Q: A phenylalanine lies exposed on a strand of the target, a NifU N-terminal domain-containing protein from Caldilineaceae. How does this 94-residue minibinder meet it?

Target sequence: MTVEIQHTPNPNARKFVLPQKMFDRPLNISADNVSSAEQATQHPLALQLLALESIYNVFMVQDFVTVNKYPDATWAGLEEEIVRIVAAYFEIDDEMMPDRSGRG

Starting binder: SLEEDVEKALKIAMKAVEIRRYLEEKGLIKDMNETIRILKKFVTKELKKEGVKLSDNSIIILGNFVLSTGFDDDEKIKKRLREAIRAVLEEDAQ

Folding the sequences together gives this model.
Amino acid sequence: MTVEIQHTPNPNARKFVLPQKMFDRPLNISADNVSSAEQATQHPLALQLLALESIYNVFMVQDFVTVNKYPDATWAGLEEEIVRIVAAYFEIDDEMMPDRSGRG
Amino acid sequence: SLEEDVEKALKIAMKAVEIRRYLEEKGLIKDMNETIRILKKFVTKELKKEGVKLSDNSIIILGNFVLSTGFDDDEKIKKRLREAIRAVLEEDAQ
Repeated sequence: MTVEIQHTPNPNARKFVLPQKMFDRPLNISADNVSSAEQATQHPLALQLLALESIYNVFMVQDFVTVNKYPDATWAGLEEEIVRIVAAYFEIDDEMMPDRSGRG
Repeated sequence: SLEEDVEKALKIAMKAVEIRRYLEEKGLIKDMNETIRILKKFVTKELKKEGVKLSDNSIIILGNFVLSTGFDDDEKIKKRLREAIRAVLEEDAQ
């Protein structure tokens, strides 16, 4: 019913698992690629996520989004912000988020 | 046939998962793009041996998928990869 965060063996990559399949084809968008920047403008979720300075790649497939952050960035606060963006975009119940968003 | 190609590509992709796990175990995953390049080179070579045709973009997508499997067990990975492989093979065949 909510967005689930799953760790990966890569400390700079995390999966944000959705309650159901939301992507009918894979989408791989990187912040440092001009072609990807144009693709991002055609996908509102990608645009919102890549507006975060700390991340450089989003991979959207089936029922999850994998986000890669720069090595110098921290997940503290970032994970919660990504969940909030994803949950709002898909209108997913984020009952874990209002009190657990890291704002309070 | 399509399903024969799917199963051939799936076997290759599962070997790519093993390669990813080896790199992670050895602490060699330092850059997402470099890791995908390694996986793409392997997958491209093996697909050619089996006569399975996939575009470079589709192989990059599968590399990203392999990198994104995280700590999932093989059964879950196979199920997800089979579906993704079928989709990209169908799309590339057009």

A: Every structure and binding outcome here comes from a prediction, and none from a measurement. That ring is target Phe59, and binder helix 3 lays Asn64, Phe65 and Ser68 against it. Around them, binder Met32 rests on target Tyr56, Asn57 and Asn68, while binder Asp72 and Arg80 form salt bridges with target Lys15 and Asp63, respectively. Each variant is made from the baseline, the best design so far, and compared with it.

Q: What does G70L do, in the loop after helix 3?

A: Predicted affinity falls steeply, so the start remains the baseline. Binder Gly70 only grazes target Thr8 and Pro9, and with leucine the binder cannot be placed reliably. The loop may lack room for a side chain, or need a backbone shape that glycine adopts easily.

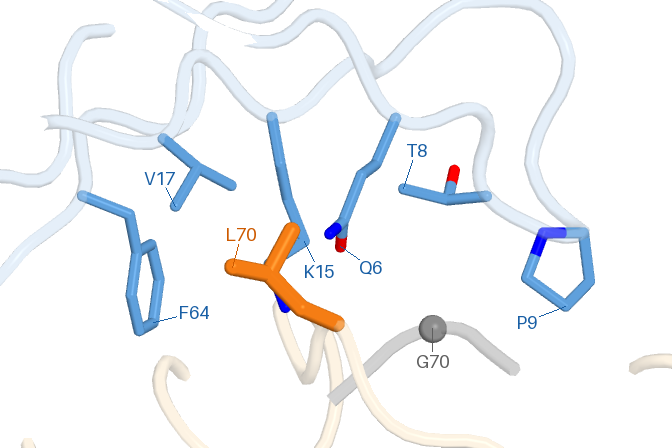
G70L laid onto the baseline pose near target Thr8, Pro9 and Lys15, with the old residue gray, the new one orange and target residues blue. Throughout, dashed lines are the polar contacts of just the one model drawn; the discussion ignores those that don't recur across predictions.

Q: And N64M, on helix 3?

A: This variant is a better predicted binder and becomes the baseline. Asparagine lies against target Phe59; methionine keeps that contact and also reaches target Asn28. A longer, nonpolar side chain probably covers the aromatic ring better than a small amide does.

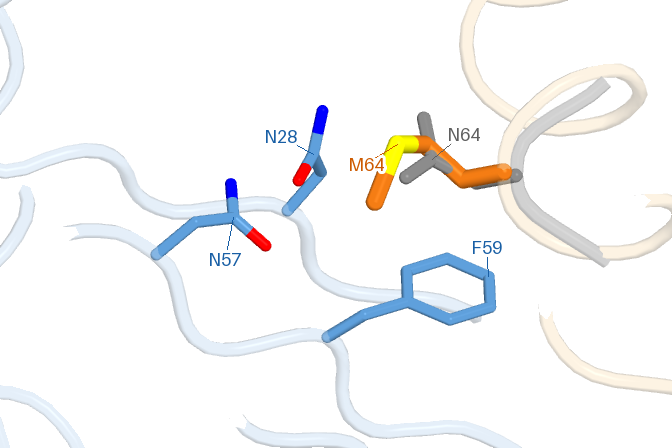
N64M with target Asn28, Asn57 and Phe59.

Q: N33E puts a negative charge on helix 2. What follows?

A: The mutation is predicted to be neutral and is not kept. Both side chains merely brush target Tyr56, so the position seems too peripheral for this swap to matter.

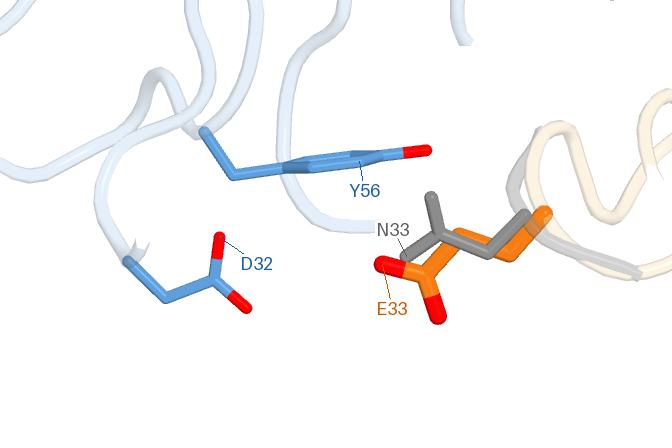
N33E beside target Asp32 and Tyr56.

Q: What about E24V on helix 1 together with E91M on helix 4?

A: The variant ranks higher, and both mutations carry forward. Binder Val24 sits against target Pro9, as the glutamate does. At binder position 91, a salt bridge with target Arg25 gives way to methionine packing against the same arginine. Proline's ring and arginine's carbon stem both offer surfaces that could suit nonpolar partners, but neither mutation can be credited alone.

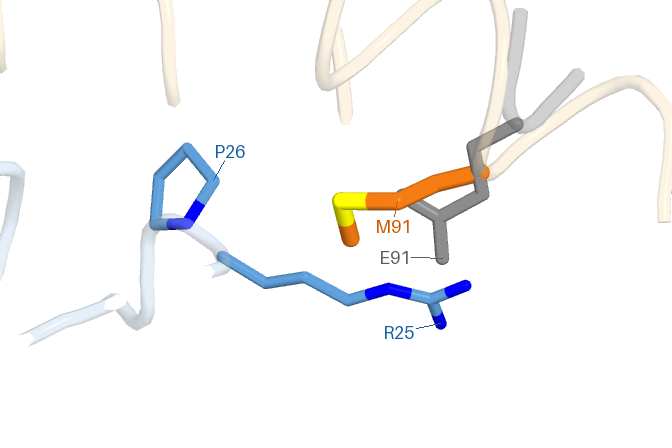
E91M with target Arg25 and Pro26.

Q: How does the charge reversal E83K fare on helix 4?

A: It is predicted to be strongly deleterious, and the binder keeps Glu83. The glutamate forms a salt bridge with target Lys21 and touches target Gln62, whereas the lysine variant has no dependable placement. Turning attraction to Lys21 into repulsion is a plausible cause.

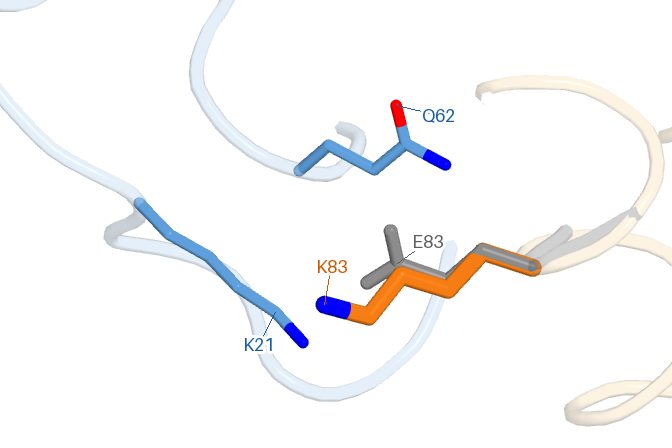
E83K laid onto the baseline pose, with target Lys21 and Gln62.

Q: What happens next door, with A84L?

A: Predicted affinity rises, and Leu84 joins the baseline. Alanine hardly reaches target Gln62, while leucine settles against target Pro26. Binder Met91 now touches that proline too, although binder Ser68 loses contact with target Phe59. The larger side chain likely fills space between helix 4 and the target loop.

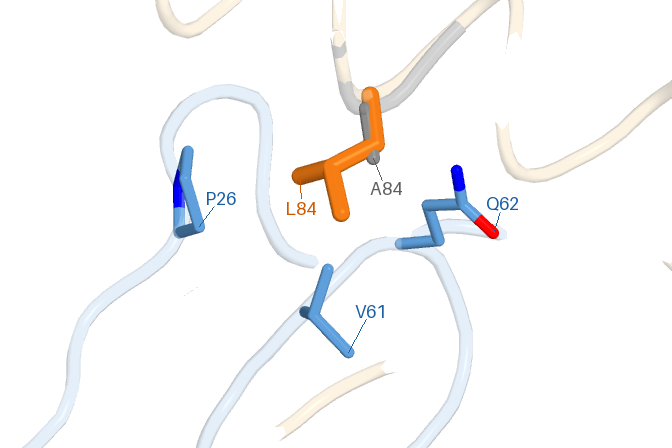
A84L among target Pro26, Val61 and Gln62.

Q: Back on helix 3, what is the effect of M64K?

A: It gives a far poorer predicted binder, so Met64 stays. Methionine lies on target Asn28 and Phe59. With lysine the binder docks differently, and the new side chain meets target Ala31 and Glu53 and hydrogen-bonds to the backbone of target Leu50, Leu52 and Ile55. Burying a charge over Phe59 may be too costly, and new hydrogen bonds elsewhere need not mean a better interface.

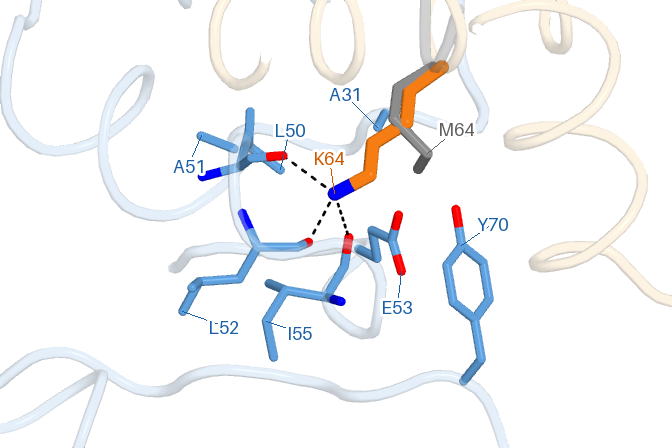
M64K with the old binder laid onto the new pose, near target Ala31, Leu50, Leu52, Glu53 and Ile55.

Q: Suppose M32Y on helix 2 comes with R80E on helix 4?

A: That variant ranks much lower and is dropped. Binder Tyr32 retains methionine's contact with target Asn68 but trades target Tyr56 and Asn57 for Asn10. Binder Glu80 keeps only the backbone hydrogen bond among arginine's links to target Gln62, and puts a like charge near target Asp63 in place of the salt bridge. Repulsion is a reasonable suspect, though the tyrosine may share the blame.

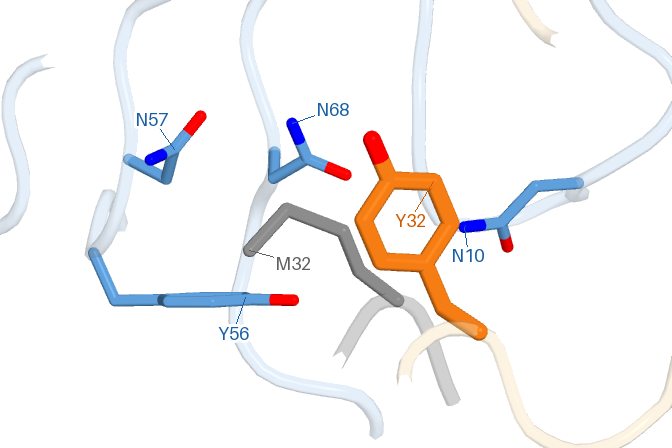
M32Y with target Asn10, Tyr56, Asn57 and Asn68.

Q: And M32D by itself?

A: It is predicted to be deleterious, and the baseline holds. Aspartate gives up methionine's packing against target Tyr56, Asn57 and Asn68, and hydrogen-bonds to target Asn10 and Asn68 instead. It also presses against Asn10, which binder Ile29 no longer touches. Those bonds may not repay the cost of drawing a charged group partly out of water.

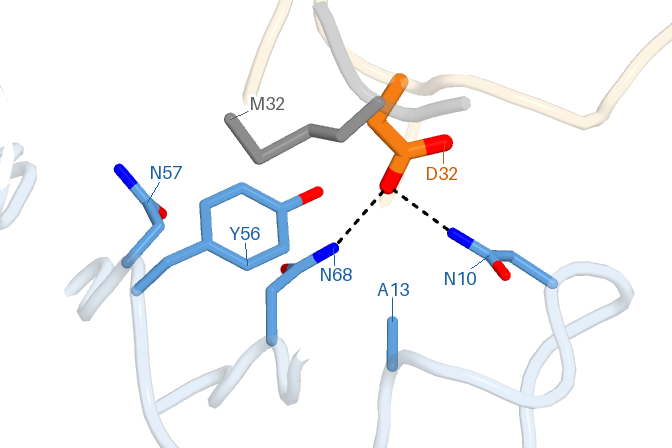
M32D near target Asn10, Ala13, Tyr56, Asn57 and Asn68.

Q: What comes of pairing K79E and R80N on helix 4?

A: Predicted affinity is essentially unchanged, and neither is adopted. Binder position 79 makes no lasting contact with either side chain. Binder Asn80 preserves the backbone hydrogen bond to target Gln62 but loses arginine's other contacts there, along with the salt bridge to target Asp63. That bridge therefore looks dispensable, at least in this pairing.

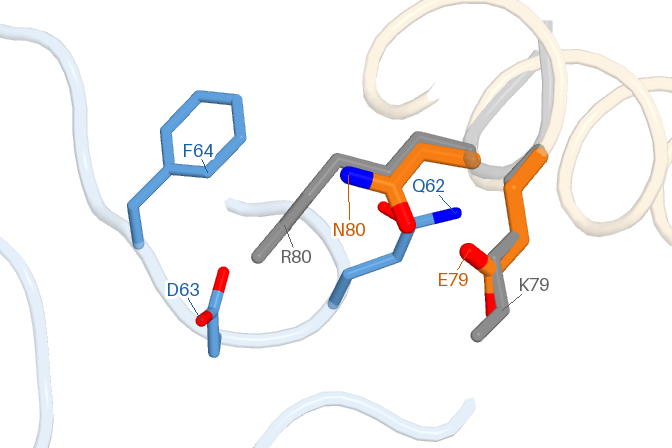
R80N and K79E with target Gln62, Asp63 and Phe64.

Q: How about L67H on helix 3 combined with R80V?

A: The result is a much poorer predicted binder, and both are discarded. In the baseline, binder Leu67 skims target Thr8 and binder Arg80 engages target Gln62 and Asp63. The variant yields no trustworthy pose, so there are no new contacts to explain it. Histidine might disturb the binder's own packing, or the branched valine might weaken helix 4; their effects cannot be separated.

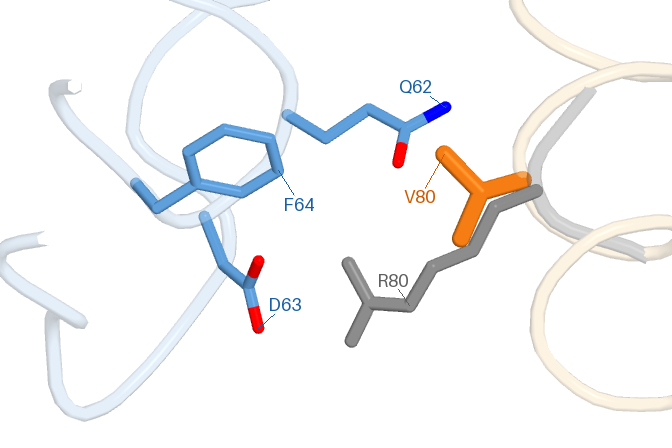
R80V laid onto the baseline pose beside target Gln62, Asp63 and Phe64.

Q: What if F65Y on helix 3 accompanies F71G in the following loop?

A: Together they are predicted to be neutral, so both phenylalanines remain. Binder Tyr65 keeps the ring's contacts with target Phe59, Val61, Gln62 and Phe64 and adds a hydrogen bond to Gln62. Binder Gly71 lets go of target Thr8 and Pro9. Elsewhere, binder Arg80 loses a hydrogen bond to target Gln62, and binder Glu83 its bridge to target Lys21. Gains and losses may cancel, or each may be small.

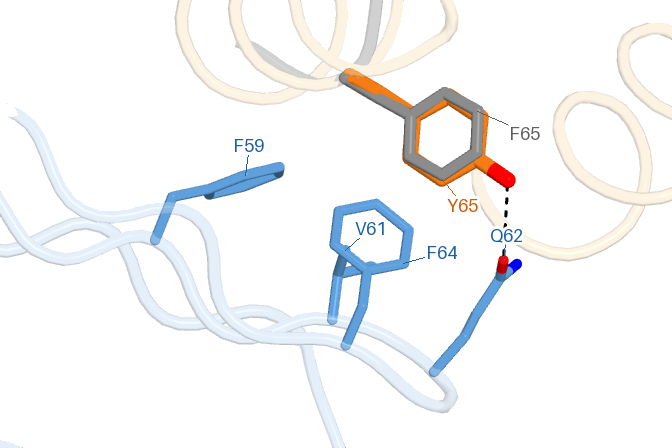
F65Y with target Phe59, Val61, Gln62 and Phe64.

Q: And F65I with S68Y, both on helix 3?

A: Predicted affinity falls sharply, and the pair is rejected. Binder Ile65 holds target Phe59 but loses Val61, Gln62 and Phe64. Binder Tyr68 keeps the backbone hydrogen bond to target Lys15, but lacks serine's hydrogen bond to target Thr66 and its contact with Phe64. It instead lies against target Thr8, Ala13 and Thr66 and hydrogen-bonds to Asn68. Lost aromatic coverage, extra bulk at position 68, or both could be responsible.

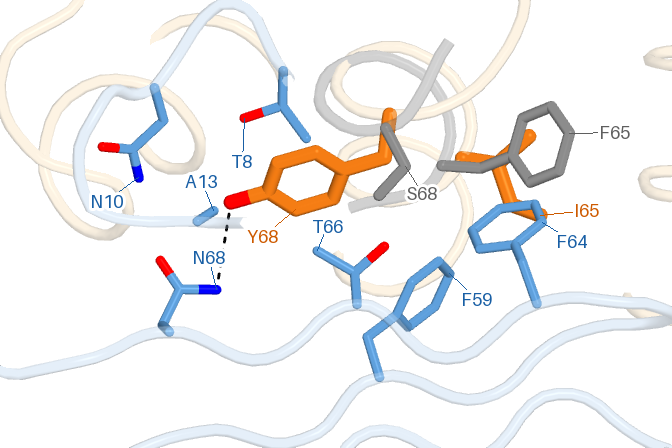
S68Y and F65I among target Thr8, Ala13, Phe59, Phe64, Thr66 and Asn68.

Q: Where does A13M, on helix 1, rank?

A: About level with the baseline, which stays as it is. Neither side chain stays in touch with the target. Binder Leu84 picks up target Val61 and binder Phe65 loses target Gln62, with no apparent net effect.

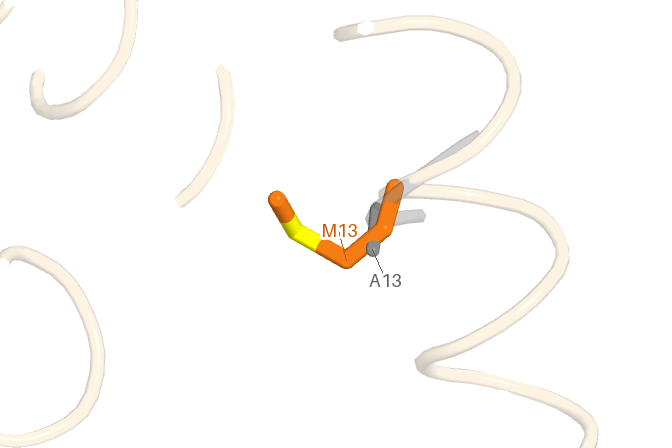
A13M, with no target residue close enough to draw.

Q: What does K30G do in the loop before helix 2?

A: It is predicted to be neutral and is left out. Lysine and glycine alike make only glancing contact with target Asn10 and Asn12, suggesting that this side chain contributes little. Binder Ser68 regains target Phe59 without evident benefit.

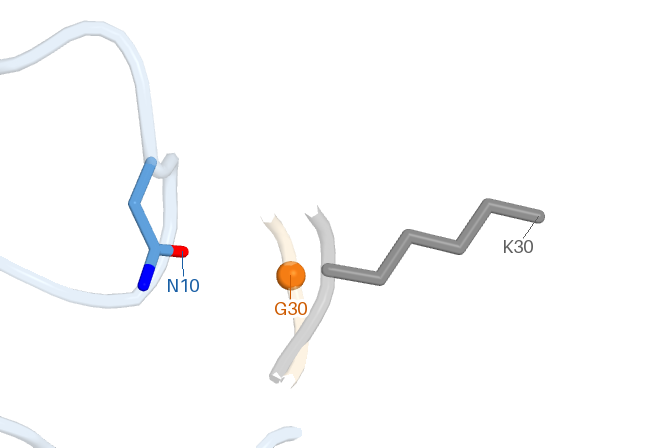
K30G near target Asn10.

Q: How does V24M compare, on helix 1?

A: It is neither a better nor a poorer predicted binder, so Val24 stays. Both residues rest on target Pro9, and methionine's extra length finds no further partner.

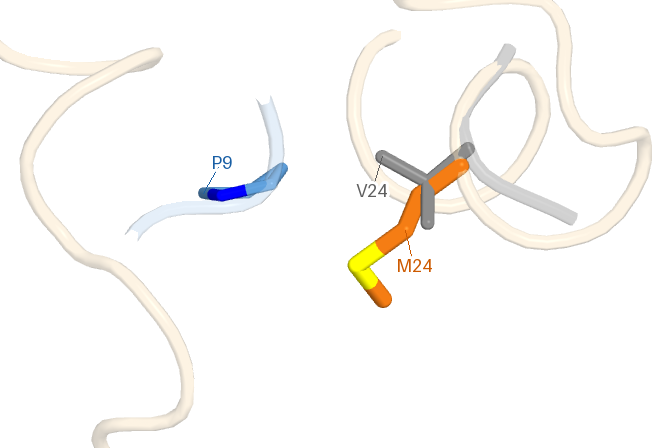
V24M beside target Pro9.

Q: And M32T, on helix 2?

A: Predicted affinity holds steady, and Met32 is retained. Threonine leaves target Tyr56 and Asn57, stays against target Asn68, and hydrogen-bonds to it and to target Asn10. Aspartate makes similar bonds yet ranks lower, which points to its charge, or the lost contact of binder Ile29, more than to the absence of methionine.

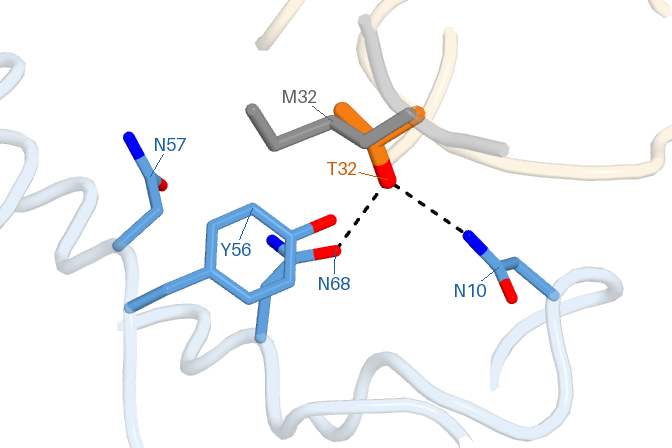
M32T with target Asn10, Tyr56, Asn57 and Asn68.

Q: Which design ranks highest overall?

A: The one carrying N64M, E24V, E91M and A84L. It is a far better predicted binder than the start, and its interface is modelled with confidence.

Its sequence: SLEEDVEKALKIAMKAVEIRRYLVEKGLIKDMNETIRILKKFVTKELKKEGVKLSDNSIIILGMFVLSTGFDDDEKIKKRLRELIRAVLEMDAQ

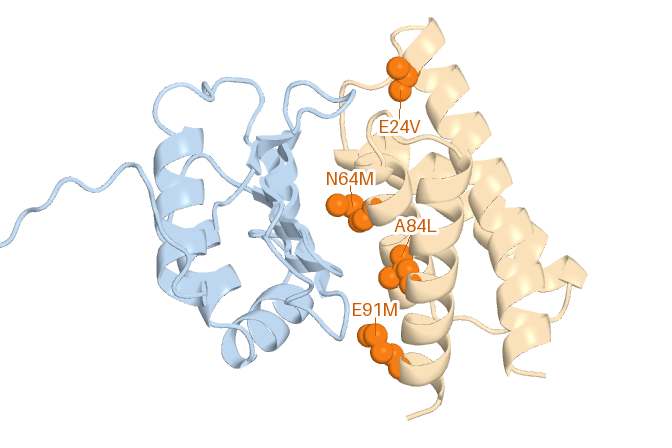
The whole final complex, with the target pale blue, the binder pale orange and the side chains that differ from the start as orange spheres.

Q: So what does this target want from a binder?

A: The predictions favor nonpolar cover for target Phe59, Val61 and Phe64, supplied by methionine at binder position 64 and an aromatic ring at 65. Beside them, the small binder Ser68 hydrogen-bonds to target Lys15 and Thr66, though the evidence for 65 and 68 comes only from paired mutations. Leucine at binder position 84 extends the packing to target Pro26. Binder Val24 and Met91 are favored as a pair, against target Pro9 and Arg25, with methionine equally acceptable at 24. Binder position 32 takes methionine or threonine.

They disfavor leucine in place of binder Gly70, lysine at binder position 64 and aspartate at 32. They also disfavor lysine at binder position 83, facing target Lys21, and are consistent with avoiding an acid at 80, facing target Asp63. The combinations M32Y with R80E, L67H with R80V, and F65I with S68Y all rank much lower. Since the salt bridges of binder Arg80 and Glu83 each disappear in a neutral variant, keeping like charges apart appears to matter more than preserving every bridge.